Student: The target is DNA-binding protein HU-alpha from Tropicimonas: MAAQASDSTNSKPAADKAQKGSADVRKPDLVDRVVAATGAKKADVRSVVDATLAELGKALAKNDTLHLPPLGRVKVQKRKSVDGGEVLQLRVRQVAEGAAKPKRSKEKPE

The starting minibinder is: GPYEVEADITITRYRNGTADVDVTITTSDGNVYTASQEIDLSNMGKTLRKLRKKLEKFAKKDPKIRNLAAVVVLIVEIVLEYNN

Modelled complex:
Amino acid sequence: MAAQASDSTNSKPAADKAQKGSADVRKPDLVDRVVAATGAKKADVRSVVDATLAELGKALAKNDTLHLPPLGRVKVQKRKSVDGGEVLQLRVRQVAEGAAKPKRSKEKPE
Amino acid sequence: GPYEVEADITITRYRNGTADVDVTITTSDGNVYTASQEIDLSNMGKTLRKLRKKLEKFAKKDPKIRNLAAVVVLIVEIVLEYNN
């Protein structure tokens, strides 16, 4: 009994969208993901995302520290005028994924 | 204790429409990664992509800094584009 090898029955769209690992997440990709998560209109989501990024910029311009887990902590270390421009020094800190976790939230009954 | 990753970012913005970005990423286990990139503010997407590629190369070697590398690029973009 031979297997049917020559059949033009195409039944598998090879849509390999499950790319594991790193993807470039740009602002339009972020907007699409927020639309999918919230069901809000894309134009409204784009407006909110753009405003959010602008407000982060305004906060950094005022030397505010950002506390935005899981993004991390962003601190303005120095801002100074120099000839021909401005120098801004920032520090970003994150706790890396997979770090050891404290175990105090689990009681062990006796 | 917690494993930390840290980036020091220096952005020098010039009135001529360019910026220099210097990034140093350090990990609590002692790895150090450095990158420098000139950003052309009139063609920022292209030159930011060059910075992203440099940092992604480090993240391929050390996946623990992948999220930090992405945040660094985002912070640079926010500073240069939304912080007039």
């Amino acid at each position: 009994m031979a297997a049917q090898a020559s059949d033009s029955t195409n039944s598998k769209p090879a849509a390999d969208k499950a790319q594991k690992g790193s993807a470039d997440v740009r602002k339009p990709d972020l907007v699409d993901r927020v639309v999918a998560a919230t069901g809000a209109k894309k134009a409204d989501v784009r407006s909110v995302v753009d405003a959010t990024l602008a407000e982060l910029g305004k906060a950094l311009a005022k030397n505010d520290t950002l506390h935005l887990p899981p993004l991390g902590r962003v601190k303005v270390q120095k801002r100074k005028s120099v000839d021909g421009g401005e120098v801004l020094q920032l520090r970003v800190r994150q706790v890396a994924e997979g770090a050891a976790k404290p175990k105090r939230s689990k009681e062990k009954p006796e | 204790g917690p494993y930390e990753v840290e980036a020091d970012i220096t952005i020098t913005r010039y009135r001529n429409g360019t910026a220099d970005v210097d990034v140093t990423i350090t990990t609590s286990d002692g790895n150090v990664y450095t990158a420098s990139q000139e950003i052309d503010l009139s063609n920022m997407g292209k030159t930011l992509r060059k910075l992203r590629k440099k940092l992604e190369k480090f993240a391929k070697k050390d996946p623990k800094i992948r999220n930090l590398a992405a945040v660094v690029v985002l912070i640079v973009e926010i500073v240069l584009e939304y912080n007039n």

All structures and binding effects here, however plausible, are computed rather than measured.

The first candidate changes the binder by Y3D, K57E and L68I. Y3 touches target A96 and A99, L68 meets target V92 and Q94, and K57 has no steady partner. Is this neutral for binding?

Tutor: Yes, it is predicted to be neutral, so the starting sequence remains the working design. D3 loses the packing but keeps a backbone hydrogen bond to target A96, I68 preserves leucine's contacts, and E57 stays uninvolved.

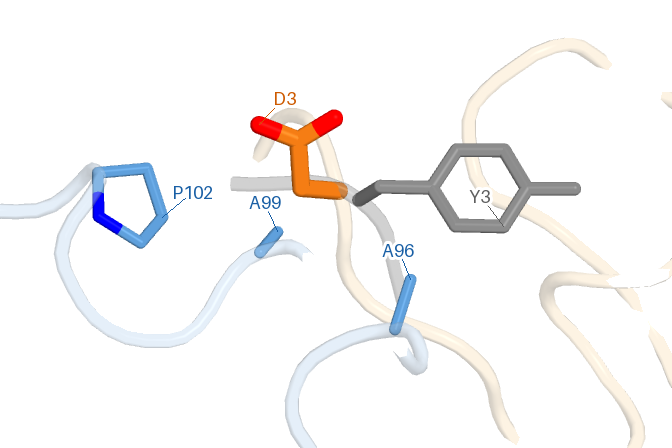
Y3D beside target A96 and A99, with the old side chain gray, the new one orange and target residues blue. Each close-up shows one of several predicted models, with close polar atoms joined by dashes; a bond that most other predictions lack is treated as absent in the text.

Student: Next come A7P, I9F and Y82N. A7 and I9 pair through their backbones with target V92 and L90; Y82 hydrogen-bonds to target K27 and touches L53 and A54. Enhancing, neutral or detrimental?

Tutor: Strongly detrimental in the prediction, with no reliable bound arrangement. Proline lacks the backbone NH used in strand pairing, making it a suspect, but the others may contribute.

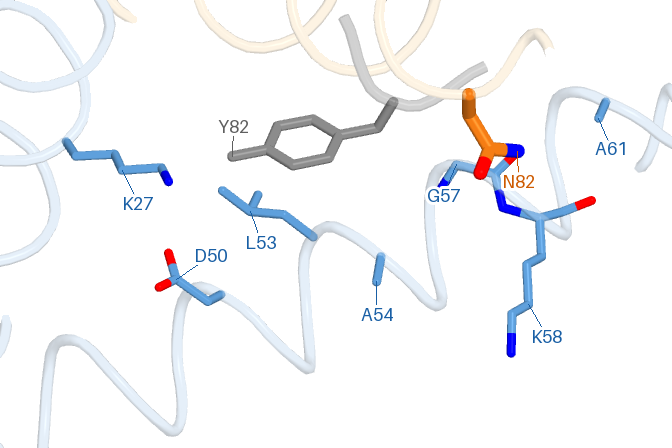
Y82N near target K27, L53 and A54.

Student: True or false: E6D, I9L and R49D strengthen binding. E6 forms salt bridges with target R91 and R93, I9 pairs with target L90, and R49 has no regular contact.

Tutor: False; predicted binding is essentially unchanged. The shorter D6 reaches only target R93, while L9 keeps the pairing and adds packing against target L90. D49 finds no partner.

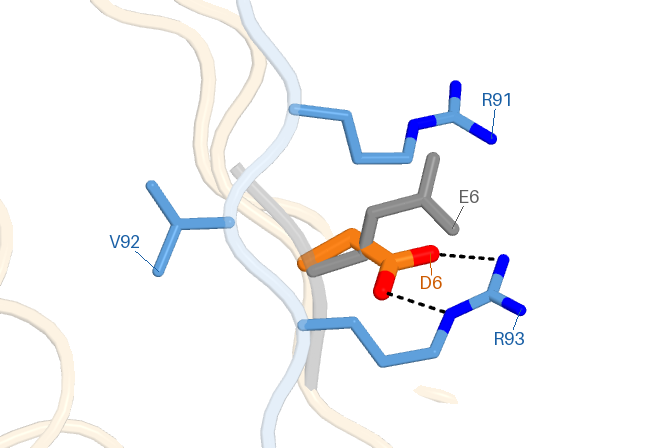
E6D near target R91 and R93.

Student: Are Y3V, E6Q and I78W neutral? Y3 touches target A96 and A99, E6 bridges those arginines, and I78 rests against target L53 and L56.

Tutor: No, they are predicted to be detrimental. V3 still touches target A99, and Q6 trades the salt bridges for a hydrogen bond to target R93. W78 shifts to target L56, G57 and L60, and binder Y82 loses target A54. Tryptophan may be too bulky here, though it isn't tested alone.

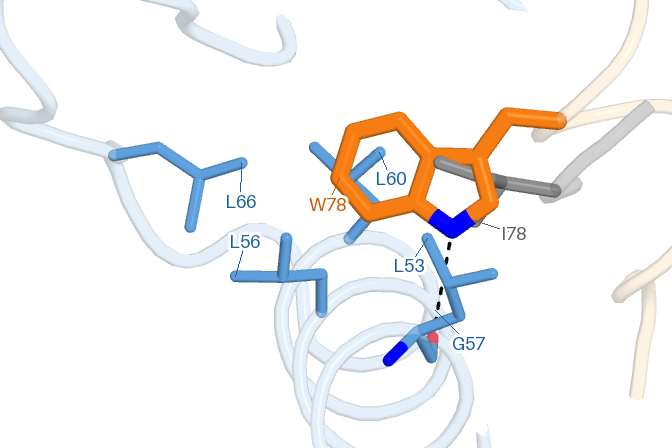
I78W among target L53, L56, G57 and L60.

Student: How would you classify Y3D, V5F and R13I? The old residues make backbone bonds to target A96, Q94 and E86, respectively, and V5 also leans on Q94.

Tutor: Neutral, by prediction. Those bonds survive, while D3 now touches target A100 and F5 target A96. Backbone pairing can accommodate different side chains, which probably explains the tolerance.

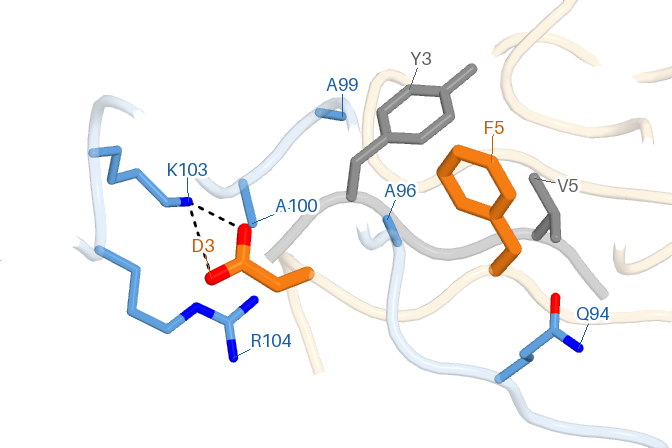
Y3D and V5F near target Q94, A96 and A100.

Student: Do E6D, R13K and R49Y strengthen binding? E6 engages target R91 and R93, R13 pairs with target E86, and R49 lacks a partner.

Tutor: No, computed binding hardly moves. K13 keeps the pairing and Y49 stays uninvolved. D6 again loses target R91, but binder E4 gains a salt bridge to target R93, perhaps compensating.

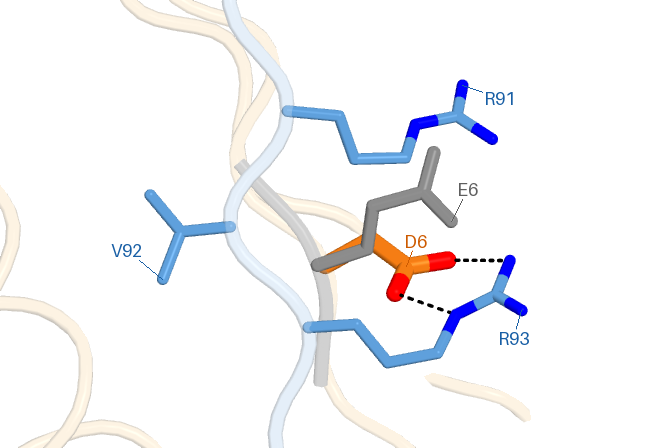
E6D alongside target R91, V92 and R93.

Student: Is the candidate with Y3R, D8L and V79I neutral? Y3 lies against target A96 and A99, D8 forms a salt bridge with target R91, and V79 touches target L88.

Tutor: Yes, it is modelled as neutral. R3 retains its backbone bond, L8 exchanges the bridge for packing on target Q89, and I79 additionally reaches target L60. The added packing may offset the lost charge pair.

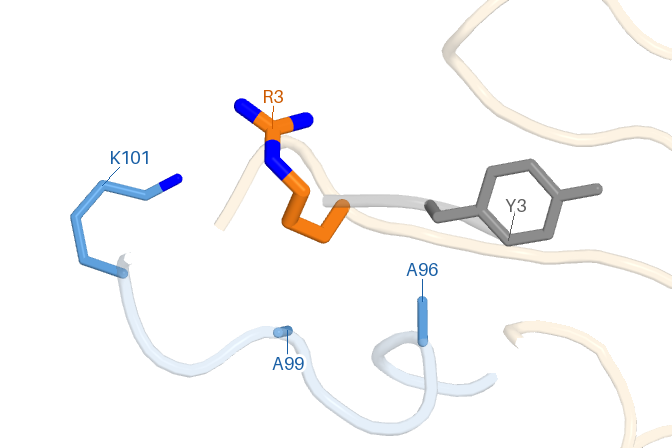
Y3R near target A96 and A99.

Student: Classify P2D, I9R and L74M. P2 grazes target V95 and A99, I9 pairs with target L90, and L74 grazes target L71.

Tutor: Strongly detrimental to predicted affinity. D2 touches target A99, M74 skims target V25 and L30, and binder I78 loses target L56. R9 still pairs but presses against target L90. Since leucine was tolerated at position 9, I suspect the cost of putting a charge in hydrophobic surroundings.

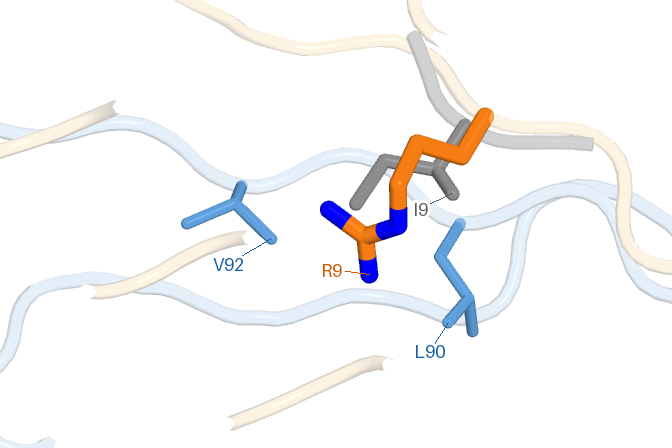
I9R beside target L90 and V92.

Student: True or false: A7P, D8E and R15K improve binding. A7 pairs with target V92, D8 bridges to target R91, and R15 bonds to and touches target G84.

Tutor: False; predicted binding weakens. E8 keeps the bridge and adds target Q89, while K15 keeps its backbone bond. P7 still bonds to target V92 and now packs there, but binder L68 loses that contact and its hydrogen bond to target Q94. Proline may be disturbing the local fit.

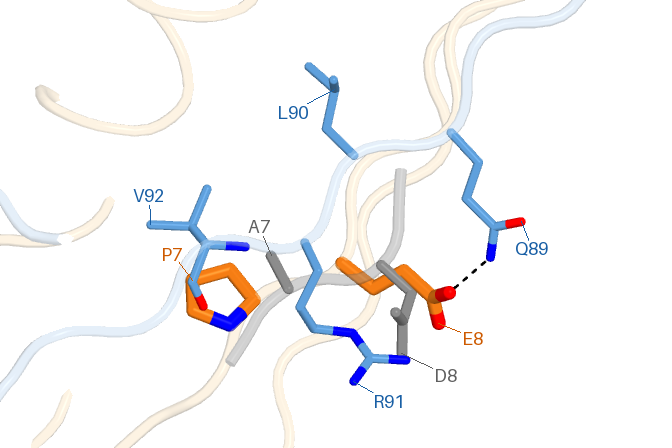
A7P and D8E along target Q89, R91 and V92.

Student: Are D8R, R52A and E56L neutral? D8 bridges to target R91, R52 brushes target D24, and E56 has no steady contact.

Tutor: Yes, according to the prediction. Neither A52 nor L56 engages the target. R8 places a positive charge near target R91, yet binder E77 gains a salt bridge to target R26, possibly balancing the repulsion.

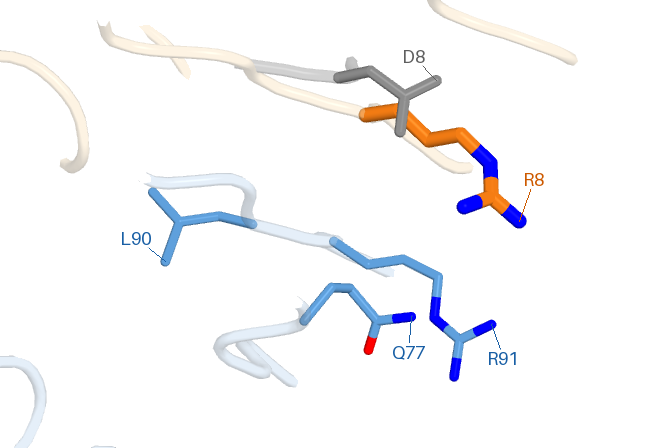
D8R near target R91.

Student: Enhancing, neutral or detrimental for R13F, R52E and L74M? R13 pairs with target E86; R52 and L74 only skim target D24 and L71.

Tutor: Neutral, as computed. F13 keeps the pairing and lies against target E86, E52 has no partner, and M74 settles on target L71. That makes L74M a less likely cause of the earlier large loss.

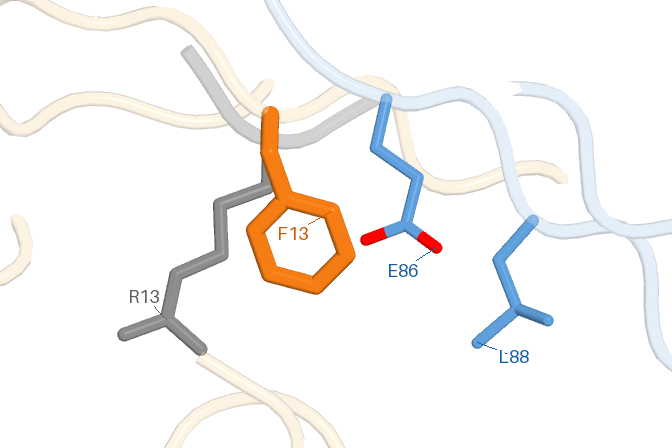
R13F near target E86 and L88, with the old binder laid onto the new pose.

Student: Do D8N, R49I and L68F strengthen binding? D8 bridges to target R91, R49 is unengaged, and L68 touches target V92 and Q94, with a hydrogen bond to the latter.

Tutor: No, expected binding stays level. N8 hydrogen-bonds to target R91, and I49 reaches target D24. F68 loses the hydrogen bond but preserves the packing, which may matter more.

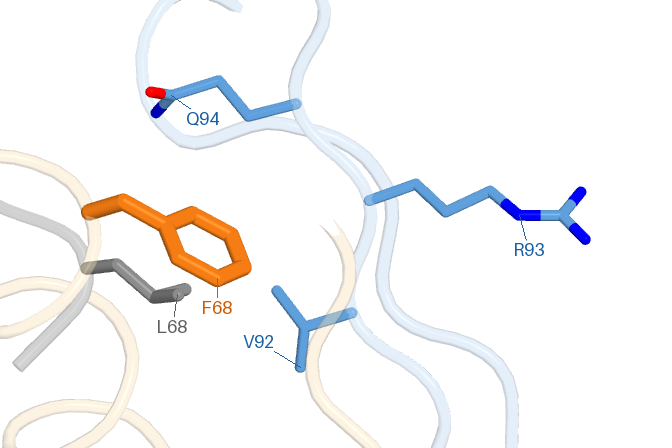
L68F beside target V92 and Q94.

Student: Are T12V, N67I and L68I neutral? T12 touches target V87, N67 grazes target Q94, and L68 contacts target V92 and Q94.

Tutor: Yes, predicted neutral. V12 and I68 keep the old packing, probably because their sizes are similar. I67 rests on target Q94 without evident benefit.

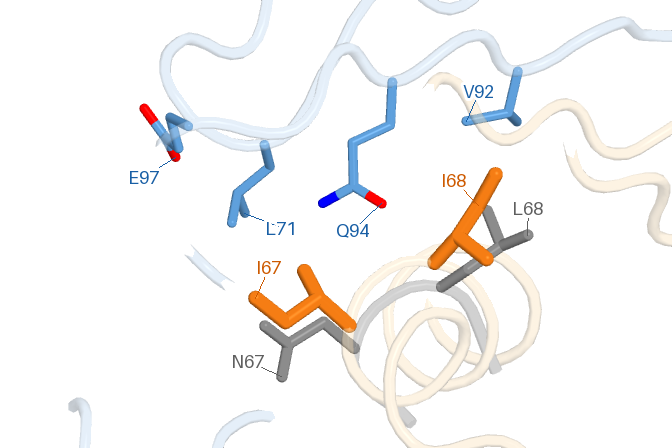
L68I and N67I near target V92 and Q94.

Student: Classify Y3Q, E6Y and K64N. Y3 touches target A96 and A99, E6 bridges to target R91 and R93, and K64 brushes target A96.

Tutor: Neutral in the model. Q3 keeps only its backbone bond, and N64 touches target A96. Y6 lies against both arginines, suggesting that packing can stand in for those salt bridges.

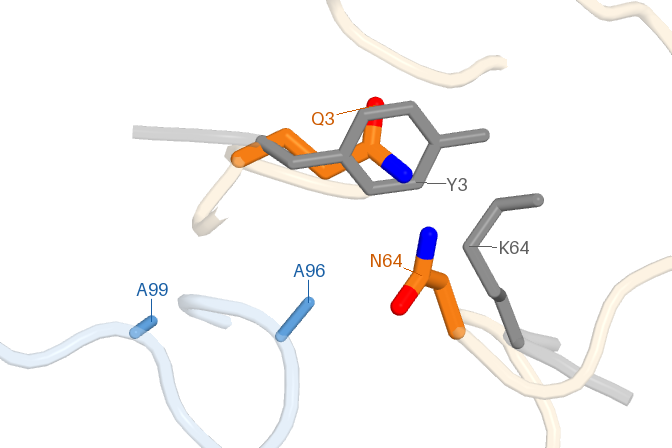
Y3Q and K64N near target A96 and A99.

Student: True or false: Y3D, V5N and Y82H strengthen binding. Y3 and V5 bond to and touch target A96 and Q94, respectively; Y82 contacts target K27, L53 and A54.

Tutor: True, predicted binding improves, and this becomes the working design. D3 and N5 keep the backbone bonds, H82 moves onto target G57, K58 and A61, and binder E4 gains a salt bridge with target R73. Earlier candidates with Y3D were level, so the other substitutions are likelier contributors, though neither is isolated.

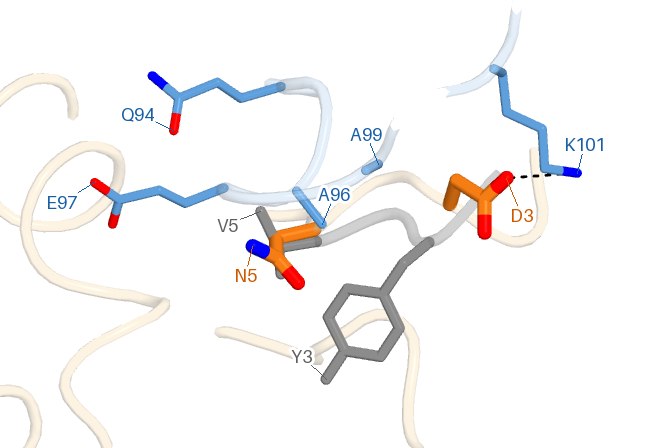
Y3D and V5N near target Q94, A96 and A99.

Student: On that design, are R15K, R52A and V71T neutral? R15 contacts target G84, R52 now bridges to target D24 but sits near target R26, and binder V71 touches target L71.

Tutor: No, they are predicted to be beneficial, and all join the working design. K15 preserves the contacts. A52 still touches target D24, shedding both the bridge and the like-charge clash. T71 keeps valine's shape and packing while its hydroxyl can supply the new hydrogen bond to target Q94. That plausibly helps, but the credit can't be separated.

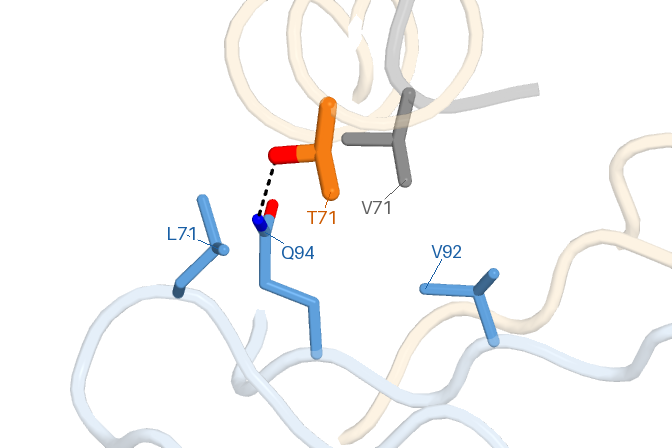
V71T near target L71, V92 and Q94.

Student: Classify E4Y, E6Q and A7R. E4 bridges to target R73 and touches Q94 and V95, E6 bridges to target R91 and R93, and A7 pairs with target V92.

Tutor: Detrimental, by prediction. Y4 and Q6 forfeit the salt bridges, though both touch target R93. Binder R7 packs against target V92, and binder L68 loses target V92 and Q94. As with proline, anything larger than alanine may crowd this spot; the lost charges could also matter.

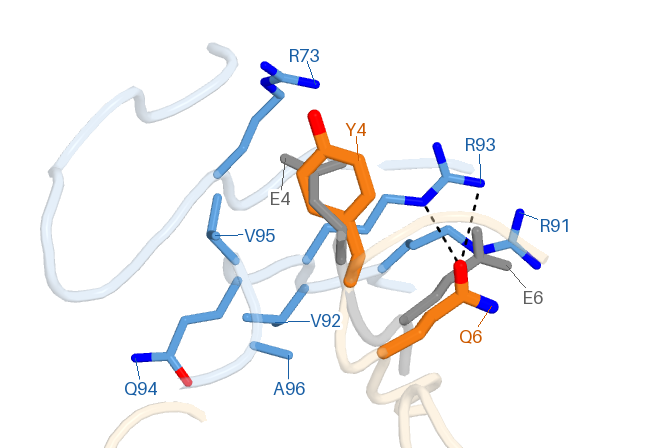
E4Y and E6Q near target R73, R91 and R93.

Student: Do D3V, R66H and A69R strengthen binding? D3 bonds to the backbone of target A96, R66 touches target S22, and A69 grazes target A23.

Tutor: No, predicted binding weakens. V3 keeps the bond and touches target A99, while H66 and R69 have no steady partners. Losing target S22 may contribute, but the contacts don't clearly explain the drop.

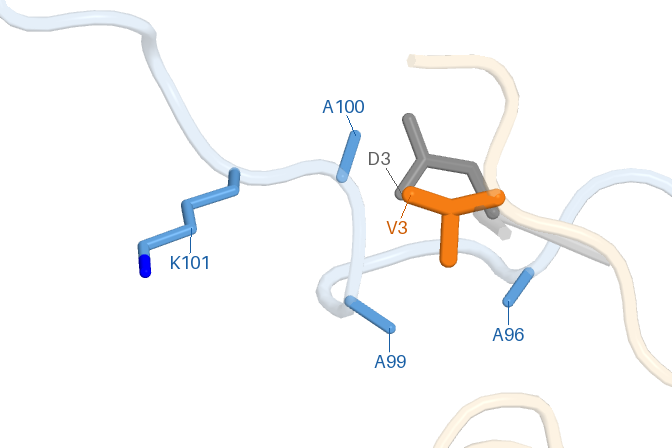
D3V near target A96 and A99.

Student: Which design is best overall, and what does this target want?

Tutor: The best predicted design carries Y3D, V5N, R15K, R52A, V71T and Y82H: GPDENEADITITRYKNGTADVDVTITTSDGNVYTASQEIDLSNMGKTLRKLAKKLEKFAKKDPKIRNLAATVVLIVEIVLEHNN

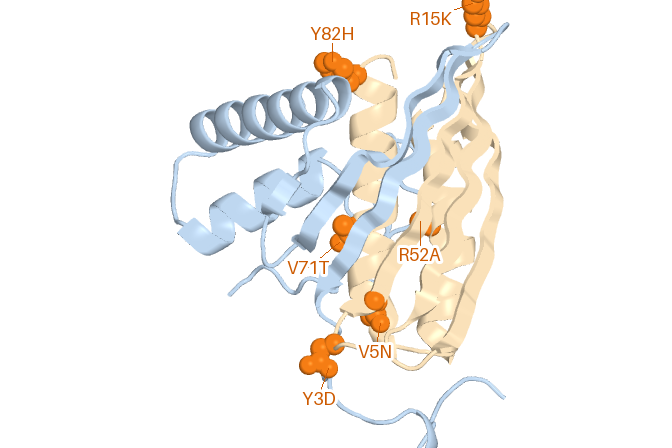
The final complex, with the target pale blue, the binder pale orange and side chains changed from the start as orange spheres.

Tutor: The predictions favor a binder strand whose odd positions from 3 to 15 pair with the target backbone from A96 to G84. Positions 3, 5 and 13 accept varied side chains, whereas 7 seems to need alanine's small size and 9 an aliphatic residue. Acids at 4, 6 and 8 complement target R73, R91 and R93, although 6 and 8 tolerate alternatives.

They also favor a binder helix with hydrophobic L68, I75, I78 and V79 against target V92, V74, L53, L56 and L88. Threonine at binder 71 adds a bond to target Q94, and histidine at 82 fits against the target helix.

Judging from combined substitutions, avoid proline or arginine at binder 7, arginine at 9 and tryptophan at 78, and be wary of losing the packing of binder 68 on target V92.